The target is a polyketide cyclase / dehydrase and lipid transport protein, or one domain of it, and the binder is a 91-residue minibinder.

Target sequence: MDSKVGGGDAEGAERAYGRGMPTYTAKRPLDGDADEYFDYVSDPENLPAYFPRMTEAHELPDGKVETTAHVDADHDGTDETVTSEANFDVDHAAREVRWSAPGPHDYHGALRLTDDGVELTIHTTQEFDGMQQALDGSLQKIAENLREKA
Starting binder sequence: NIDDIDFKNDDEFLEDFMRQLDDLMDDVMKQEEDADKLIKKFIKKEKKILKKYLKKAKSPKLRKKLKKIAKQYLAQFMFFMYFRDPDDQNQ

Co-folded model of the target and the binder:
């Protein structure tokens, strides 16, 4: 996109008006069967296999998923469990999976198969310096997982 | 600072609470720290902020809204934390 944006403090101007709405996008060529890829990412119970901090995911009624992280910074054997809900929607016609976090801001993501490969997008109100690297890593993990199953 | 603010109505009170939580998310998300430690820090600080606002809330309905909003912000915080590689900070 426009590289001058980073040099001109355009994001600072958005903050002066209000919270910006950053969108992060990672792309990766698709090496393999597109139908197999889409079936894999369409199953919300596979989310822990490529989201590193998510330890469990269980499908709930009404297009919801219960997600869990175990937090054990002290290694004392007593894990803290953080459970939250996400919305999860599969659009077969668009070959797109969408999910979102409940709350006052529009935090959502989408993974879509395109002619050029796979596109993973996160929409948020928060800036996170490592987000691009994290999205690249998730796409790499999906590709690795599918290669191992083949 | 909540102690210095005279809120016109419950909506302004809740908006101020959410701004504090937005600021917390910004602060924690920018830290280069172990992900488990960031999650614990967010939970601890969110509880502290929630406690301050619960003390000023005048009705059970408003207190329920505060607790619901805090839960929603935790879910939104975890939305990002699920992407963090456990090994990127030598975990």
């Amino acid at each position: 996109m426009d590289s001058k944006v980073g040099g001109g403090d355009a994001e600072g101007a958005e903050r002066a008006y209000g919270r910006g709405m950053p969108t992060y996008t990672a792309k990766r060529p698709l090496d393999g069967d597109a139908d197999e890829y889409f079936d894999y990412v369409s199953d919300p119970e596979n989310l822990p296999a490529y989201f590193p901090r998510m330890t469990e995911a269980h499908e709930l009624p009404d297009g919801k998923v219960e997600t869990t992280a175990h937090v054990d910074a002290d290694h004392d054997g007593t894990d803290e469990t953080v459970t939250s809900e996400a919305n999860f929607d599969v659009d077969h016609a668009a070959r797109e999976v969408r999910w979102s976090a409940p709350g006052p801001h529009d935090y959502h993501g989408a993974l879509r198969l395109t002619d050029d490969g796979v596109e993973l997008t996160i929409h948020t109100t928060q800036e996170f310096d490592g987000m691009q690297q994290a999205l690249d890593g998730s796409l790499q993990k999906i590709a690795e997982n599918l290669r191992e199953k083949a | 600072n909540i102690d210095d603010i005279d809120f016109k109505n419950d909506d302004e009170f809740l908006e101020d609470f959410m701004r504090q939580l937005d600021d917390l998310m910004d602060d924690v998300m920018k830290q280069e720290e172990d992900a488990d430690k960031l999650i614990k820090k967010f939970i601890k600080k969110e509880k502290k902020i929630l406690k301050k606002y619960l003390k000023k809330a005048k009705s059970p309905k408003l207190r329920k809204k505060l607790k619901k909003i805090a839960k929603q912000y935790l879910a939104q915080f975890m939305f990002f934390m699920y992407f963090r590689d456990p090994d990127d900070q030598n975990q």

Every structure and every change in binding described here comes from computer prediction; nothing has been tested in the lab.

The first step is R84→Q, in the loop after the binder's third helix. R84 rests against the target's F128. The replacement removes a positive charge and shortens the side chain. Predicted binding is unchanged, and the best design so far keeps R84. Q84 leaves F128 and lies against the target's R53 instead. One modest contact is exchanged for another, which probably explains why so little changes.

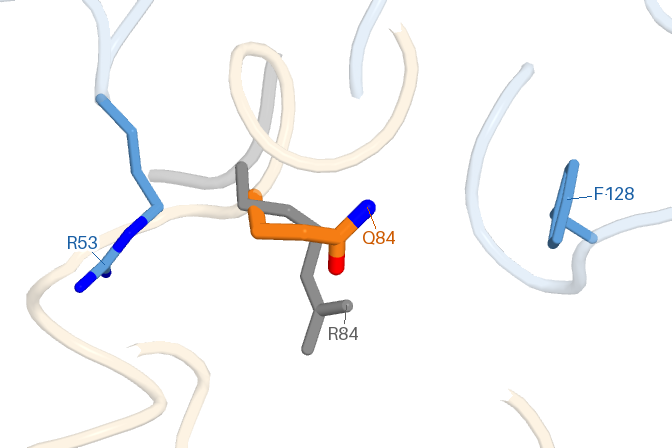
R84→Q near the target's R53 and F128, with the old side chain in gray, the new one in orange and the target's residues in blue. Each close-up shows one of several predicted models, with close polar atoms joined by dashes; a bond that most other predictions lack is treated as absent in the text.

The next step is Q76→M, on helix 3. Q76 touches the target's P102, G103 and Y107, and its side chain hydrogen-bonds to the backbone of H105. Methionine is similar in length but cannot make that bond. The design is predicted to bind about as well as before, so Q76 stays. M76 gives up the hydrogen bond but touches A101, P104, H105 and Y107. The added nonpolar contact may offset the lost polar one.

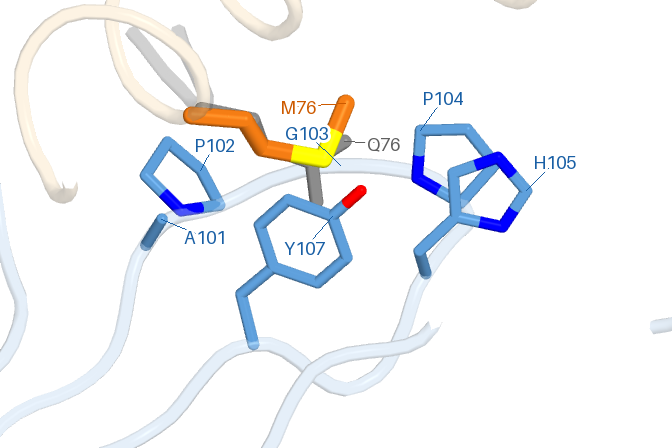
Q76→M beside the target's A101, P102, G103, P104, H105 and Y107.

F79→L comes next, also on helix 3. F79 reaches the target's W99, A101, Y107, H108 and I122. Leucine is still greasy, but smaller and not aromatic. The result is a poorer predicted binder, and F79 is retained. L79 touches only A101 and Y107. The likely reason is size: leucine fills less of the space that the ring occupied.

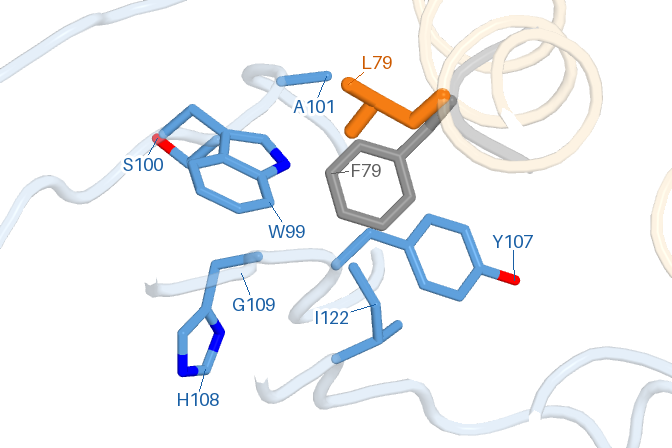
F79→L among the target's W99, A101, Y107, H108 and I122.

Now two replacements are made together, F80→R/D85→W. F80, on helix 3, lies against the target's Y107, T124, Q126 and M131. D85, in the loop that follows, has only a slight contact with P52. Predicted affinity falls, and neither change is kept. R80 holds on to Y107 alone, while W85 gains P52, A134, G137 and K141, and its side chain hydrogen-bonds to the backbone of A134. The tryptophan's new contacts evidently do not rescue the pair, but the step cannot say which replacement does the harm.

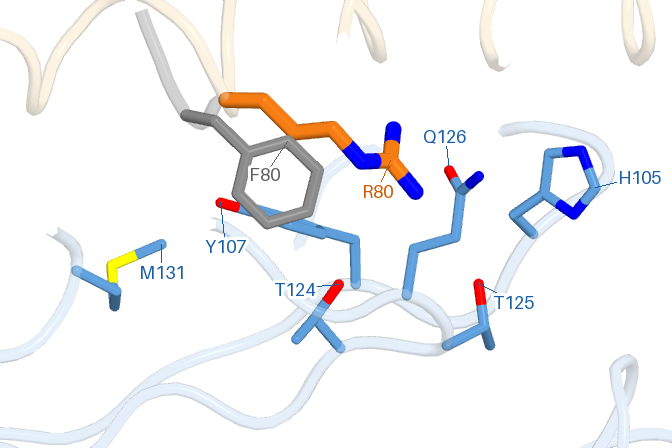
F80→R near the target's Y107, T124, Q126 and M131.

Another pair follows, F79→Y/P86→K. F79 has the contacts already described, and P86, in the loop after helix 3, touches the target's P52. Tyrosine keeps the ring and adds a hydroxyl; lysine brings a positive charge. Together they are expected to make a weaker binder, so both original residues remain. Y79 hydrogen-bonds to T67 and touches S84, A86, A101 and Y107, but no longer W99 or I122. K86 now lies against R53, where two positive charges are likely to repel. The blame cannot be divided between the two.

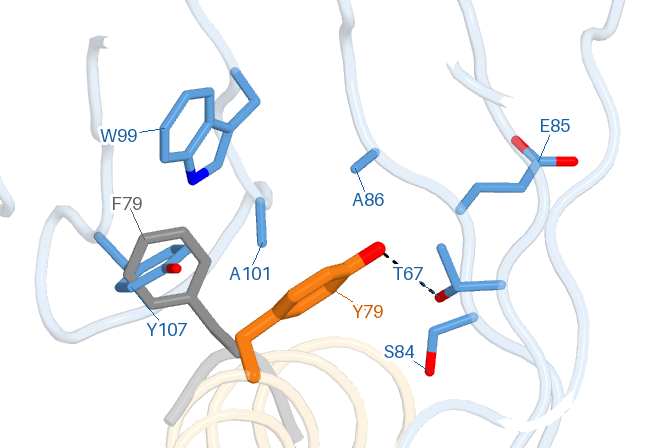
F79→Y beside the target's T67, S84, A86, W99, A101 and Y107.

Step six is Y82→N, on helix 3. Y82 touches the target's R53, M54 and T67, and hydrogen-bonds both to T67 and to the backbone of T68. Asparagine is polar but much smaller, with no ring. This replacement is predicted to diminish binding, and Y82 stays. N82 touches only F51, the binder settles differently on the target, and contacts made by D36 and K40 on helix 2 are lost as well. Asparagine is probably too small to replace what the tyrosine did.

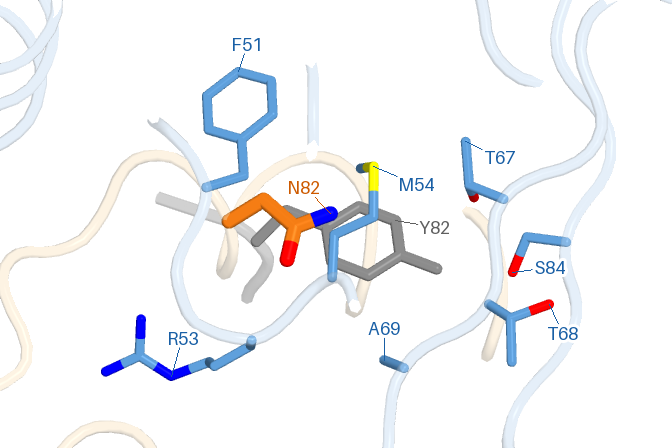
Y82→N near the target's F51, R53, M54, T67 and T68.

Next is D22→N, on helix 1. D22 hydrogen-bonds to the target's H105. Asparagine has nearly the same shape but no charge. The change gives a poorer predicted binder, and D22 is kept. N22 still hydrogen-bonds to H105, so the contact at this position does not explain the loss. Elsewhere, K40 loses its salt bridge with the target's D74 and F79 loses W99, though why this replacement should cause that is unclear.

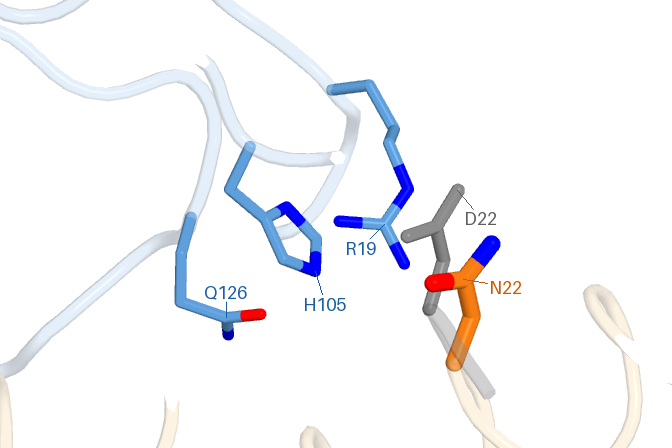
D22→N facing the target's H105, with R19 and Q126 nearby.

F83→Y adds a single hydroxyl to a phenylalanine on helix 3 that sits among the target's F51, W99, I122 and L135. Predicted binding is reduced, and F83 remains. Y83 keeps F51, I122 and L135, adds M131 and hydrogen-bonds to Y107, yet it loses W99 and the whole binder shifts. A plausible reading is that a polar group is costly in such a greasy setting, even with a hydrogen bond to offset it.

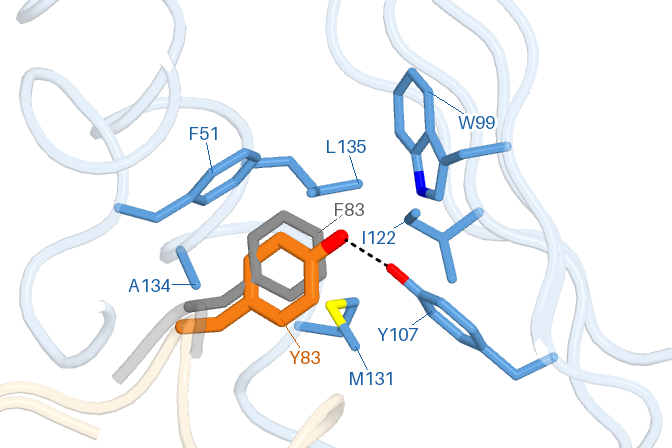
F83→Y among the target's F51, W99, Y107, I122, M131 and L135.

The following step returns to position 79 with F79→M. The phenylalanine still touches W99, A101, Y107, H108 and I122; methionine is long, flexible and nonpolar. The outcome is a weaker expected binder, and F79 stays in the best design so far. M79 touches only A101 and Y107, the same two residues that leucine reached. Here too, a nonpolar chain without a ring seems unable to replace the phenylalanine's broad contact.

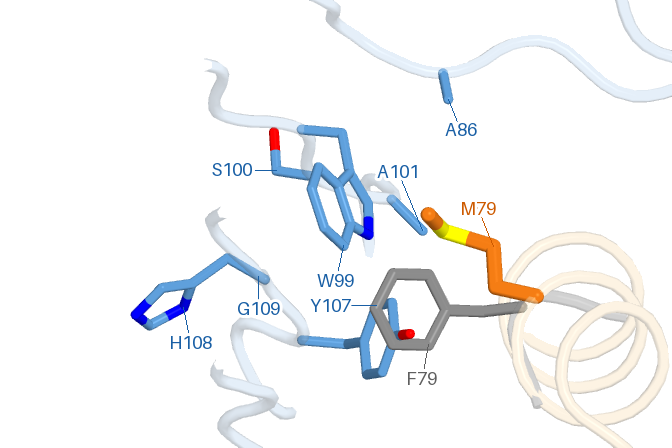
F79→M near the target's W99, A101, Y107 and H108.

Q72→L/F80→R pairs two positions on helix 3. Q72 touches the target's P102 and G103, while F80 lies against Y107, T124, Q126 and M131. On prediction, the new design binds neither better nor worse, and the best design so far is left as it was. L72 touches the same two residues as before. R80 loses most of the phenylalanine's contacts but forms a salt bridge with E127, and this attraction may make up for them. Because the replacements were made together, one could also be masking the other.

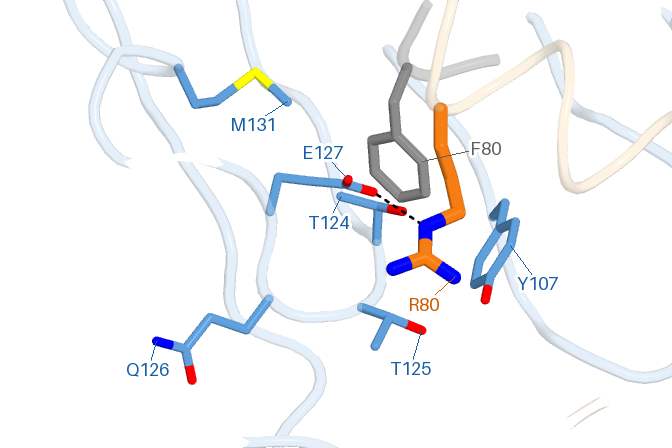
F80→R beside the target's Y107, T124, Q126, E127 and M131.

Position 76 is tried again with Q76→I. Q76 touches P102, G103 and Y107 and hydrogen-bonds to the backbone of H105. Isoleucine is nonpolar, shorter than glutamine and branched. Predicted affinity falls, and Q76 is kept. I76 touches only A101 and Y107. Methionine, which also lacks the hydrogen bond, held its own here while reaching P104 and H105, so isoleucine's shorter reach is the likelier problem.

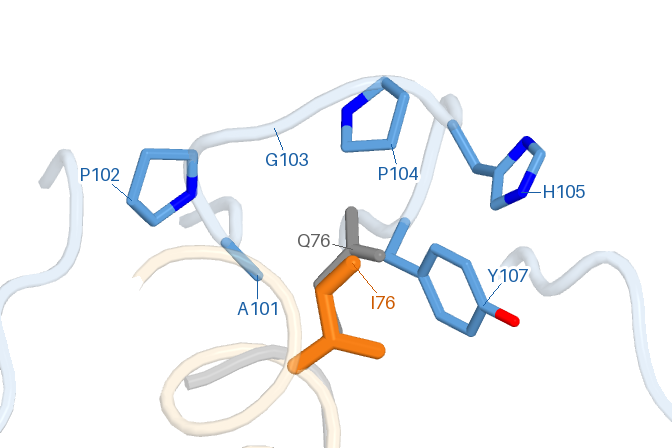
Q76→I near the target's A101, P102, G103, H105 and Y107.

The next step joins two helices that meet the same part of the target, D22→T/Y73→S. D22, on helix 1, hydrogen-bonds to H105. Y73, on helix 3, touches P104 and H105 and also hydrogen-bonds to H105. Both replacements are smaller, and the aspartate's charge goes. Predicted binding is improved by a wide margin, and this becomes the best design so far, carrying T22 and S73. T22 makes only slight contact with P104 and H105, and S73 touches P104 alone. Nearby, M25 moves onto P104 and D26 now hydrogen-bonds to H105. Smaller side chains may let helix 1 settle better here, but the share of each replacement is unknown.

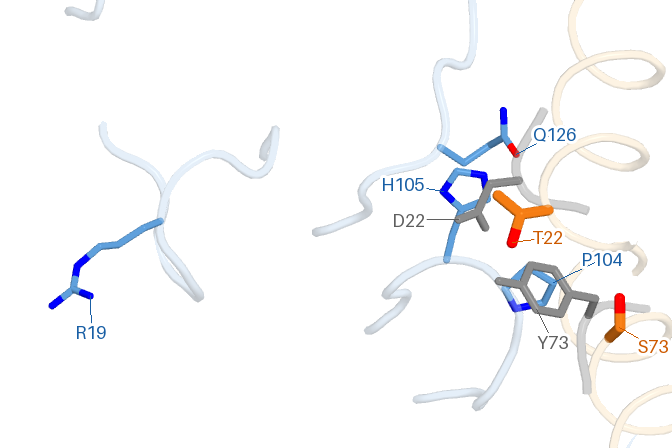
D22→T/Y73→S around the target's P104 and H105, with R19 and Q126 nearby.

Building on that design, M25→F changes helix 1. M25 touches the target's P104 and H105. Phenylalanine is also nonpolar, but aromatic and stiffer. It proves a poorer predicted binder, and M25 stays. F25 keeps both contacts and adds Q126, so the contacts at this position do not account for the decline.

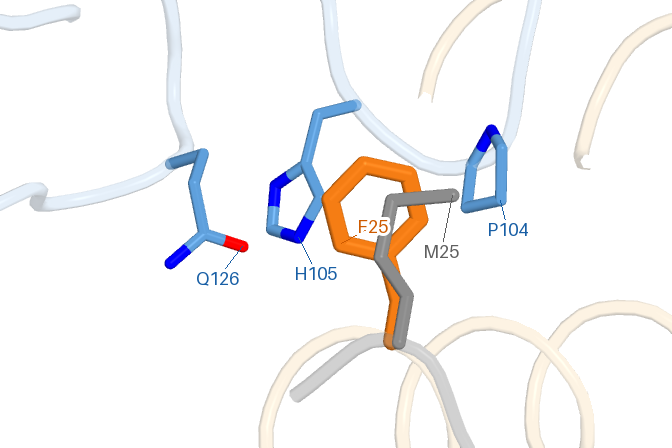
M25→F against the target's P104, H105 and Q126.

F79→Q revisits helix 3 in the new setting, where F79 touches the target's T67, S84, E85, A86, A101 and Y107. Glutamine is polar and has no ring. The replacement is predicted to boost binding, and Q79 joins T22 and S73 in the best design so far. Q79 touches only Y107, so contacts alone do not explain the gain. One possibility is that a polar side chain is more at ease than a greasy ring beside T67, S84 and E85.

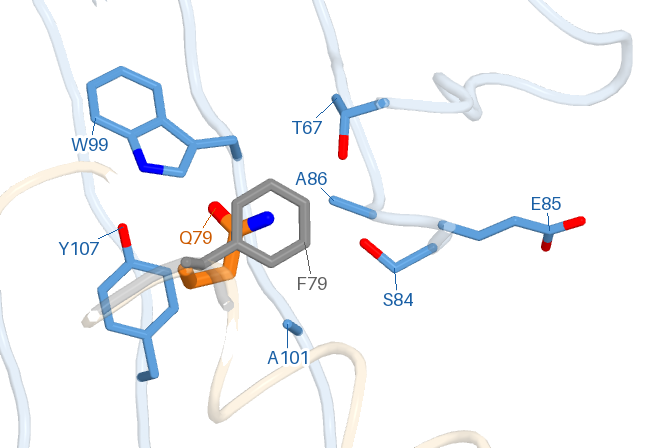
F79→Q near the target's T67, S84, E85, A86, A101 and Y107.

The last step is K40→E, on helix 2. K40 touches the target's A73 and forms a salt bridge with D74. Glutamate reverses the charge. Predicted affinity drops sharply, and K40 remains. E40 still touches A73 but now sits close to D74 with the same negative charge, and repulsion in place of attraction is the natural explanation.

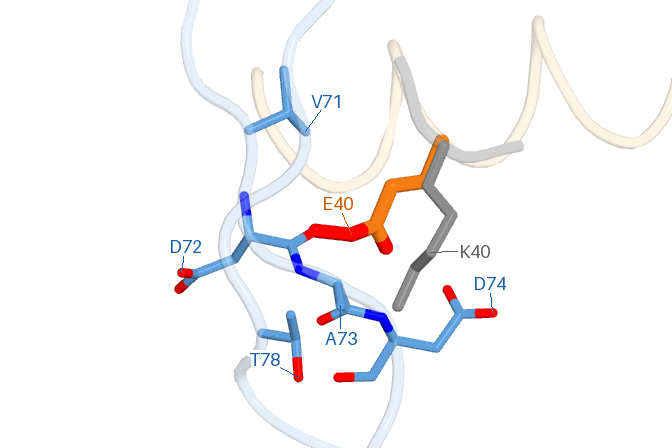
K40→E beside the target's V71, D72, A73 and D74.

The best design overall is therefore the starting binder with D22→T, Y73→S and F79→Q, and it is predicted to bind far better than the start.

Final binder sequence: NIDDIDFKNDDEFLEDFMRQLTDLMDDVMKQEEDADKLIKKFIKKEKKILKKYLKKAKSPKLRKKLKKIAKQSLAQFMQFMYFRDPDDQNQ

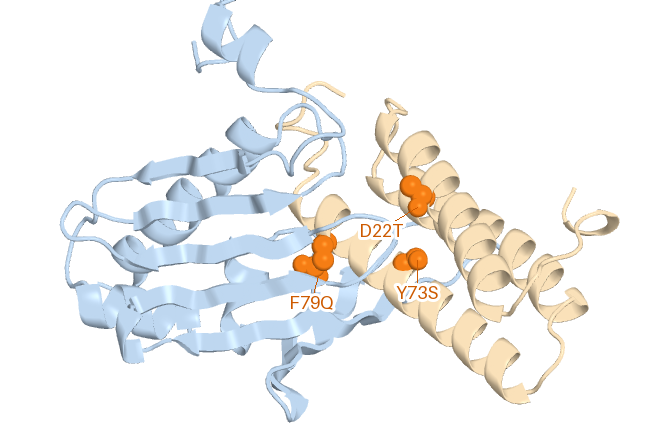
The whole final complex, with the target in pale blue, the binder in pale orange and the side chains that differ from the start shown as orange spheres.

What this target wants, as far as the predictions go, is a binder whose third helix carries most of the interface while the first two helices hold its edges. Position 83 favors phenylalanine, set among F51, I122 and L135; even an added hydroxyl is predicted to hurt. Position 82 favors tyrosine, which reaches R53, M54 and T67, over a small polar residue. Position 76 needs length: glutamine and methionine are predicted to serve equally, isoleucine less well. On helix 2, position 40 calls for a positive charge facing D74, and a negative one there is the clearest thing to avoid.

Around P104 and H105, the predictions favor small side chains at 22 and 73, though these were tested only as a pair, and asparagine at 22 did poorly by itself. Methionine is preferred to phenylalanine at 25. At position 79, leucine and methionine fell short of phenylalanine in the starting design, yet glutamine surpassed it once T22 and S73 were present, so the best choice may depend on its neighbors. Arginine at 80 was tried only alongside other changes, with mixed results, which leaves phenylalanine as the safer choice rather than a proven need. Position 84, at the rim, appears to tolerate either arginine or glutamine.